Q: The target is the putative host cell surface-exposed lipoprotein Ltp-like HTH region domain-containing protein from Pseudomonadota, possibly just one domain of it.

Target sequence: MLSSCGEGTVDPQGSVAESGLGEASADTLAVGSVSPTEDAADAGGGANKLTFPQMNAVRSARQYLEMSGFSRAGLIQQLSSDAGDGYSVEDATVAVDSLGADWNQNAARSAQEYLEMMGFSCQGLVEQLSSDFGDRYTSEQAQYGARQAGVC

Starting binder sequence: MSEEKKKEKEEKREKIEKLLEELKKLMKEVKKSKREEGHDEILEKIDEIFDVAGLDGEKMKKYYEKIGPKLDPDIFVGQLKAIFKQV

A model of the two together, with the target as the first chain:
Amino acid sequence: MLSSCGEGTVDPQGSVAESGLGEASADTLAVGSVSPTEDAADAGGGANKLTFPQMNAVRSARQYLEMSGFSRAGLIQQLSSDAGDGYSVEDATVAVDSLGADWNQNAARSAQEYLEMMGFSCQGLVEQLSSDFGDRYTSEQAQYGARQAGVC
Amino acid sequence: MSEEKKKEKEEKREKIEKLLEELKKLMKEVKKSKREEGHDEILEKIDEIFDVAGLDGEKMKKYYEKIGPKLDPDIFVGQLKAIFKQV
């Protein structure tokens, strides 16, 4: 089952101590290699280097993708929103774009997750997957996901 | 469909929408205050909403326990709204 993030797959503690660890961002998570602080990195840093906050955002993004399907825009929203993880939009964007994620396959996961909870018409599911107030996949990704899930 | 059935369905839908807004506010409050008992209150609200809809909320409660405490409340409630649109 590809999208078992919400249906009896894991215990309630899928992420341990999430409330206690969220505030200590990168301060307590020592990385084996020392990275310079990002104060100057965006001005002249190699585009391929990640700062400590960006590396931590990648780790967070991977954890979310292990638990549920997300669109690119939805994952950036989750990482950067004040009510979410609180990374800067810039750091969340760099992190999400570094993943190499297959957003079509994520749309299929999200479609299956919805269908495991409730029936949807083709149009209803595509609209939810591609809505700016929903899952925020592109129209092409939403259509792909709904086709792979079998409602279109 | 009788007019009485149509009115009852509309009232149920309005009640669900109100409860979803209450859930979103509760989730935002719990995230700010970091109250541990707040998660139990959220699960109870999810139960209440699913009971009004006549649906089994167990899968959604498991989903909340898995990812919901970390999830942006706007995203979580948006997913719930999609589910209840099909009712």

A: Every structure and binding outcome here is computed, and nothing has been measured.

Q: In the first round, how does the binder substitution L71F fare against the starting design?

A: It is predicted to fare worse. This loop position keeps the target's F70 and adds its Y64, but binder I67 loses both rings and binder K70 loses Y64. The bulky phenylalanine may crowd its neighbours out.

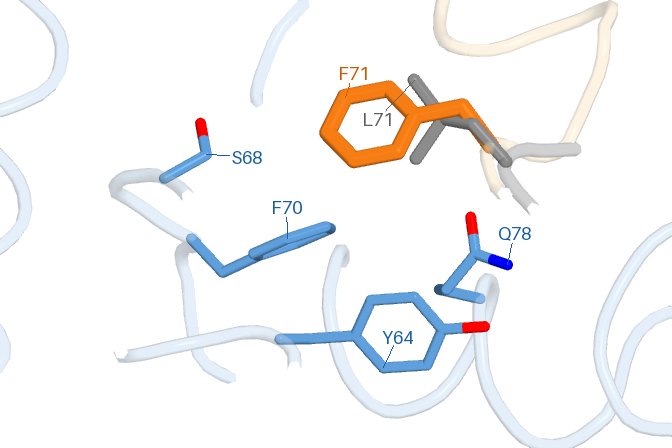
L71F beside target Y64 and F70, with the old side chain gray, the new one orange and target residues blue. The close-ups each come from a single predicted structure, whose polar contacts are dashed; the discussion ignores those that don't recur across predictions.

Q: Tell me plainly whether I67T helps or harms binding.

A: It harms predicted binding. From helix 3, isoleucine rests against the target's Y64, M67 and F70, while threonine reaches only M67. Binder Y63 also loses target M117. A smaller, more polar side chain probably covers this hydrophobic patch poorly.

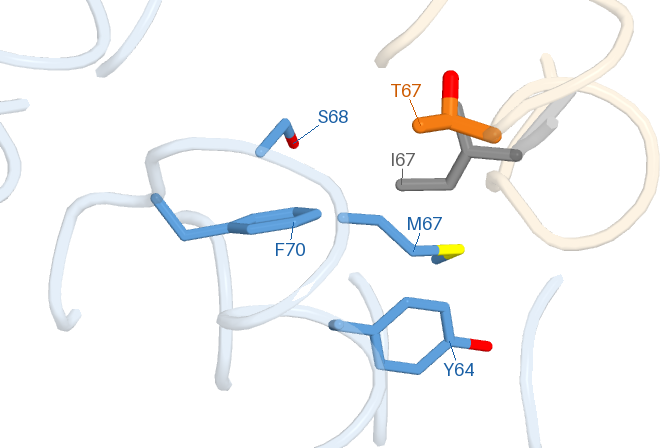
I67T with target Y64, M67 and F70.

Q: Should I expect Q86E to leave binding intact, or change it?

A: Expect it to stay intact. Glutamine in helix 4 touches the target's M118 and F120, and glutamate keeps only F120. Neither the added charge nor the lost contact seems to matter much.

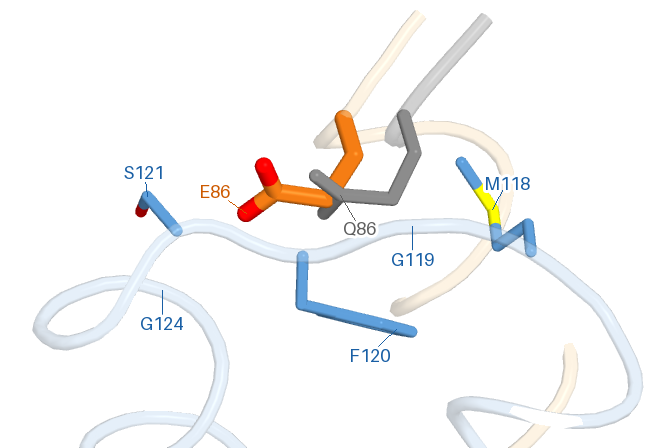
Q86E with target M118 and F120.

Q: Does K31L help or hurt?

A: Neither, by the prediction. Leucine in helix 1 still lies against the target's A83 but cannot make lysine's hydrogen bond to that backbone. Binder I67 and K70 also lose target Y64, at no evident cost.

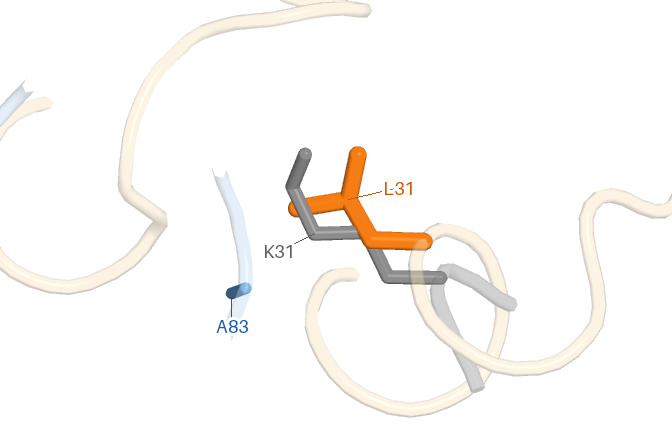
K31L next to target A83.

Q: Is I67N something I'd regret ordering?

A: Probably, as modelled binding gets worse. Asparagine keeps the target's M67 but loses Y64 and F70, and binder K66 lets go of M67. A polar amide appears ill suited to these aromatic rings.

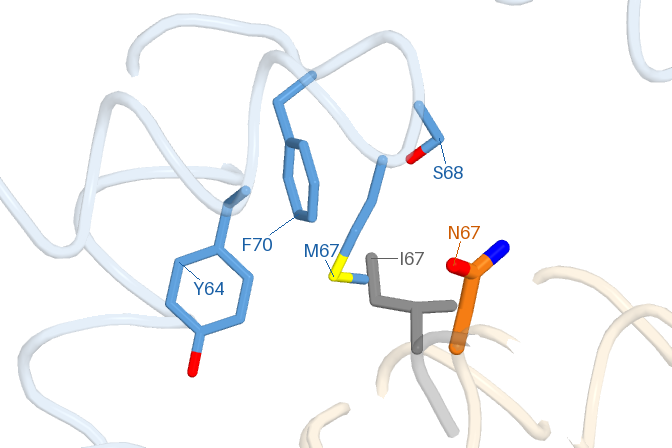
I67N with target Y64, M67 and F70.

Q: If E65V were adopted, would it be worth keeping?

A: Not especially, since computed binding barely changes. Neither glutamate nor valine at this helix 3 position touches the target consistently, which likely explains the indifference.

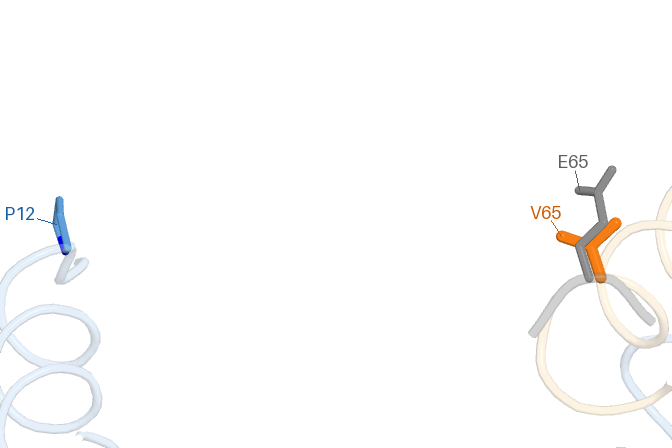
E65V with target P12.

Q: How does L71M compare with the working design, which is still the starting sequence?

A: About equally, in the prediction. Methionine meets the target's F70 just as leucine does. Its flexible hydrophobic chain presumably fits where the rigid phenylalanine ring disturbs its neighbours.

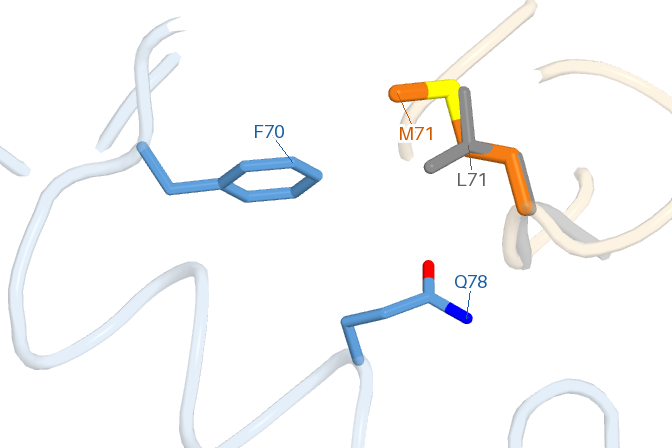
L71M with target F70 and Q78.

Q: Plainly, does K31M help or harm?

A: Neither, as modelled. Like leucine, methionine stays against the target's A83 and gives up the hydrogen bond to its backbone. Together the two substitutions suggest that this bond and the positive charge are dispensable.

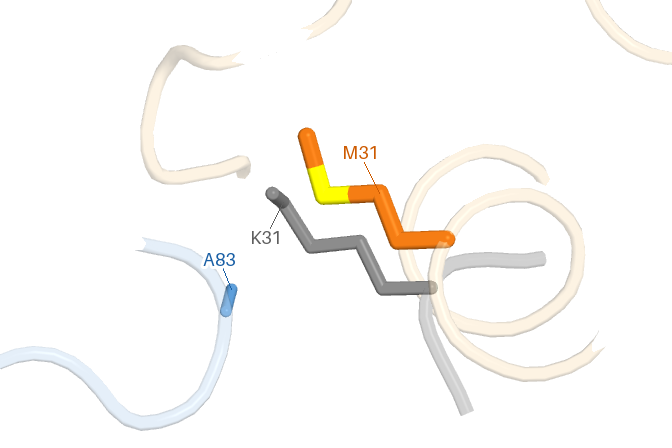
K31M next to target A83.

Q: Should I expect I67D to change binding?

A: Yes, it is predicted to change for the worse. Aspartate loses the target's Y64 and F70, keeping only M67. The binder settles differently, and its K66 comes away from target M67. Placing a charge against a hydrophobic patch is probably costly.

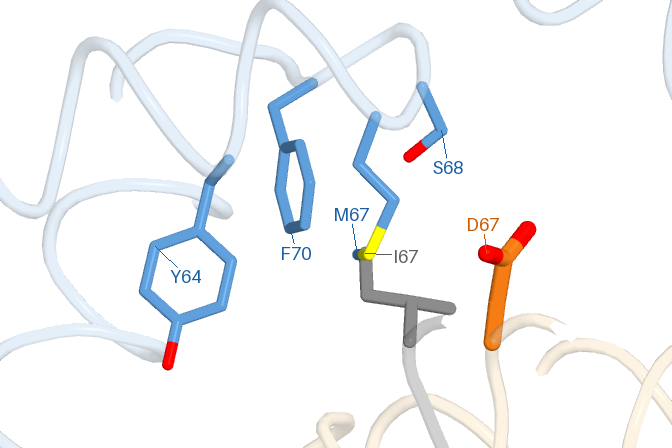
I67D with target Y64, M67 and F70.

Q: Does I75P help or hurt?

A: It hurts predicted binding badly. Isoleucine in helix 4 nestles against the target's Q77 and Q78, whereas proline merely grazes F133. Proline also lacks a backbone NH and may distort the helix. New hydrogen bonds from binder Q79 to target Y114 and D135 do not make up the loss.

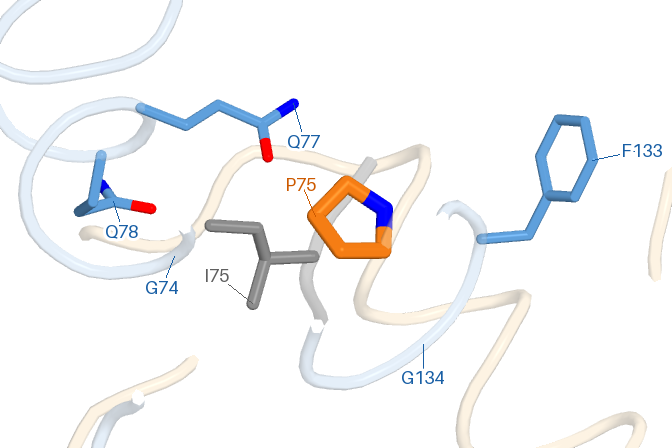
I75P with target Q77, Q78 and F133.

Q: Would I regret ordering Y63F?

A: Not really, as predicted binding is about the same. Both rings lie against the target's M117 from helix 3, so the tyrosine hydroxyl appears unnecessary.

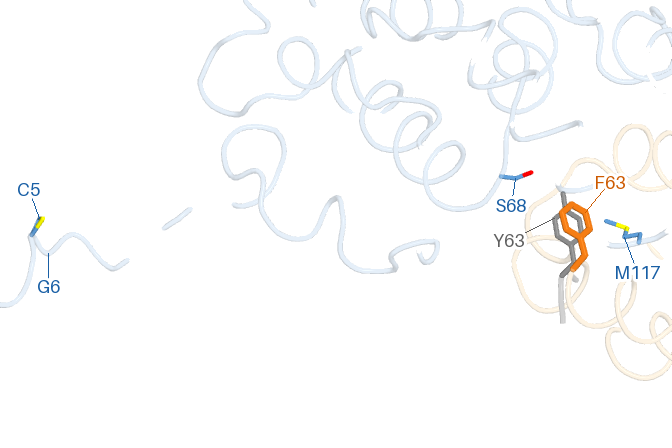
Y63F with target S68 and M117.

Q: Would K59A be worth keeping?

A: Yes, predicted binding improves greatly, and it becomes the working design. Lysine in helix 3 hydrogen bonds to the backbone of the target's E116, while alanine sits against M117 instead. The binder repositions: its K70 gains target M67, and its Q79 hydrogen bonds to target D135 and, through its own backbone, to Q128. Removing the long, charged side chain may allow a better fit across the interface.

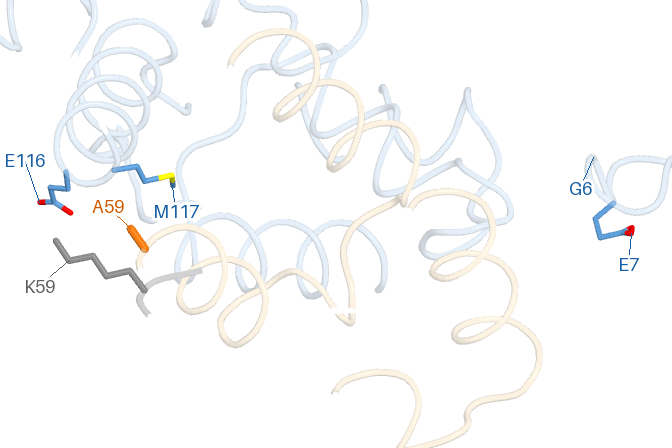
K59A with target E116 and M117.

Q: How does I83M fare on top of K59A?

A: It is predicted to fare better, and the working design now carries both. In the K59A design, this helix 4 isoleucine touches the target's Y114 and M118, and its backbone hydrogen bonds to Q128. Methionine keeps all that and also reaches M117, while binder K66 gains a salt bridge to target E113. The longer, flexible chain probably fills this methionine-rich patch more fully.

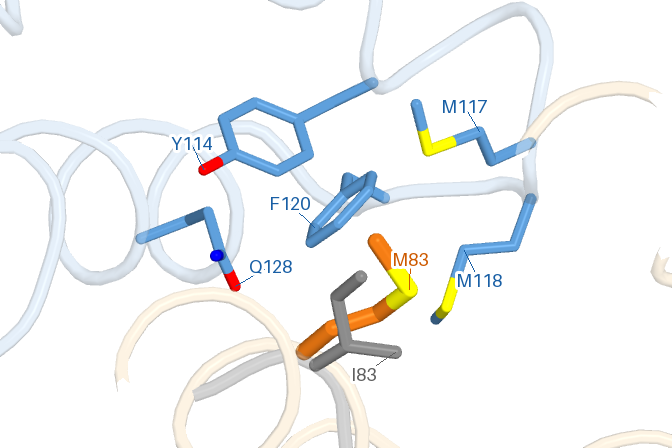
I83M with target Y114, M117, M118 and Q128.

Q: Tell me whether I67H helps or harms.

A: It harms modelled binding. Isoleucine now touches the target's M67 and F70, and histidine keeps only M67. Binder K66 also loses its salt bridge and its hydrogen bond to the backbone of target M67. All four replacements are more polar than isoleucine and all lose target F70, which points to a need for hydrophobic contact.

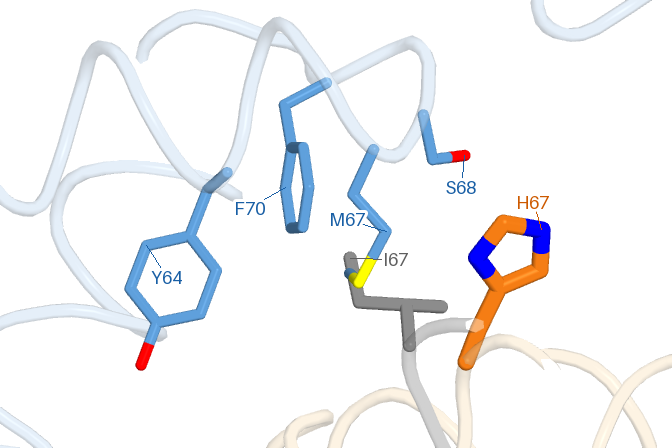
I67H with target M67 and F70.

Q: Should I expect Q86V to leave binding intact?

A: Yes, the prediction is little changed. Glutamine touches the target's M118, F120 and G124, while the shorter valine holds none of them. Binder A82 picks up target F133, which might compensate, but glutamate's result also suggests that position 86 contributes little.

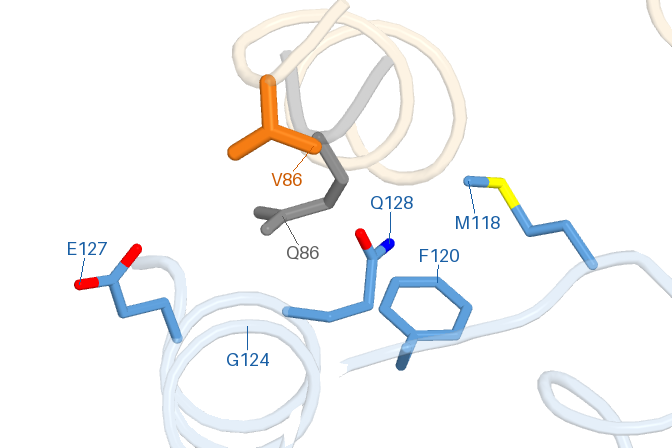
Q86V with target M118, F120 and G124.

Q: Does K70R help or hurt?

A: Neither, as computed. Arginine in helix 3 keeps lysine's contacts with the target's Y64 and M67, and the hydrogen bond from its own backbone to Q78. It adds a hydrogen bond to target Q63, perhaps worth little because water competes for such partners.

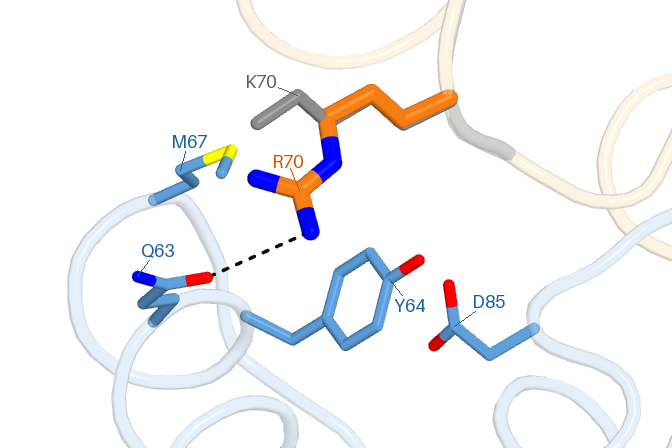
K70R with target Q63, Y64 and M67.

Q: Is Q79M one I'd regret ordering?

A: Not really, since predicted binding holds about level. Methionine in helix 4 trades the hydrogen bond to the target's D135 for contact with Y114, and its backbone still bonds to Q128. Binder I67 gains target Y64, while binder K66 loses its salt bridge. These gains and losses may cancel.

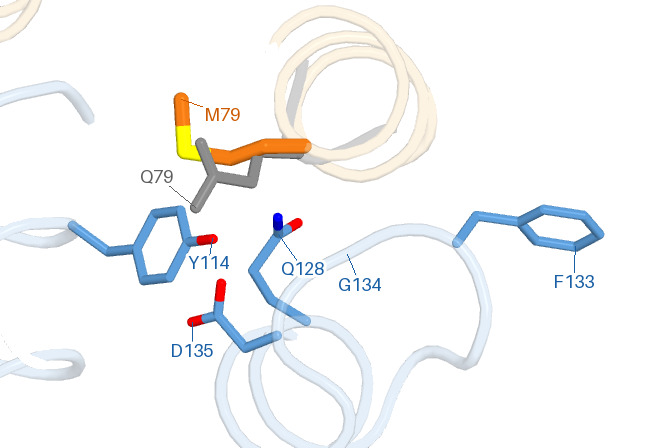
Q79M with target Y114, Q128 and D135.

Q: Which design comes out best overall?

A: The one carrying K59A and I83M. It is predicted to bind far better than the starting design, and its interface is modelled with confidence.

Final binder sequence: MSEEKKKEKEEKREKIEKLLEELKKLMKEVKKSKREEGHDEILEKIDEIFDVAGLDGEAMKKYYEKIGPKLDPDIFVGQLKAMFKQV

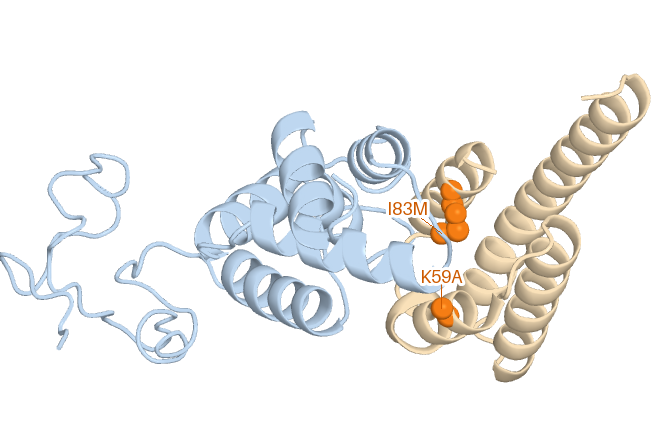
The final complex, with the target pale blue, the binder pale orange and the side chains at K59A and I83M as orange spheres.

Q: What does this target want from a binder?

A: The predictions favor hydrophobic side chains, mainly from helices 3 and 4, on two target patches. At the target's M67 and F70, they favor isoleucine at binder position 67 and leucine or methionine at 71. Around the target's Y114, M117 and M118, they favor a small alanine at 59, an aromatic ring at 63 and methionine at 83. Binder I75 is best kept against target Q77 and Q78.

Polar side-chain contacts seem more negotiable, since binder positions 31, 70, 79 and 86 accept the substitutions tried with little predicted change. The predictions argue against polar or charged residues at 67, phenylalanine at 71, a return to lysine at 59 and, especially, proline at 75.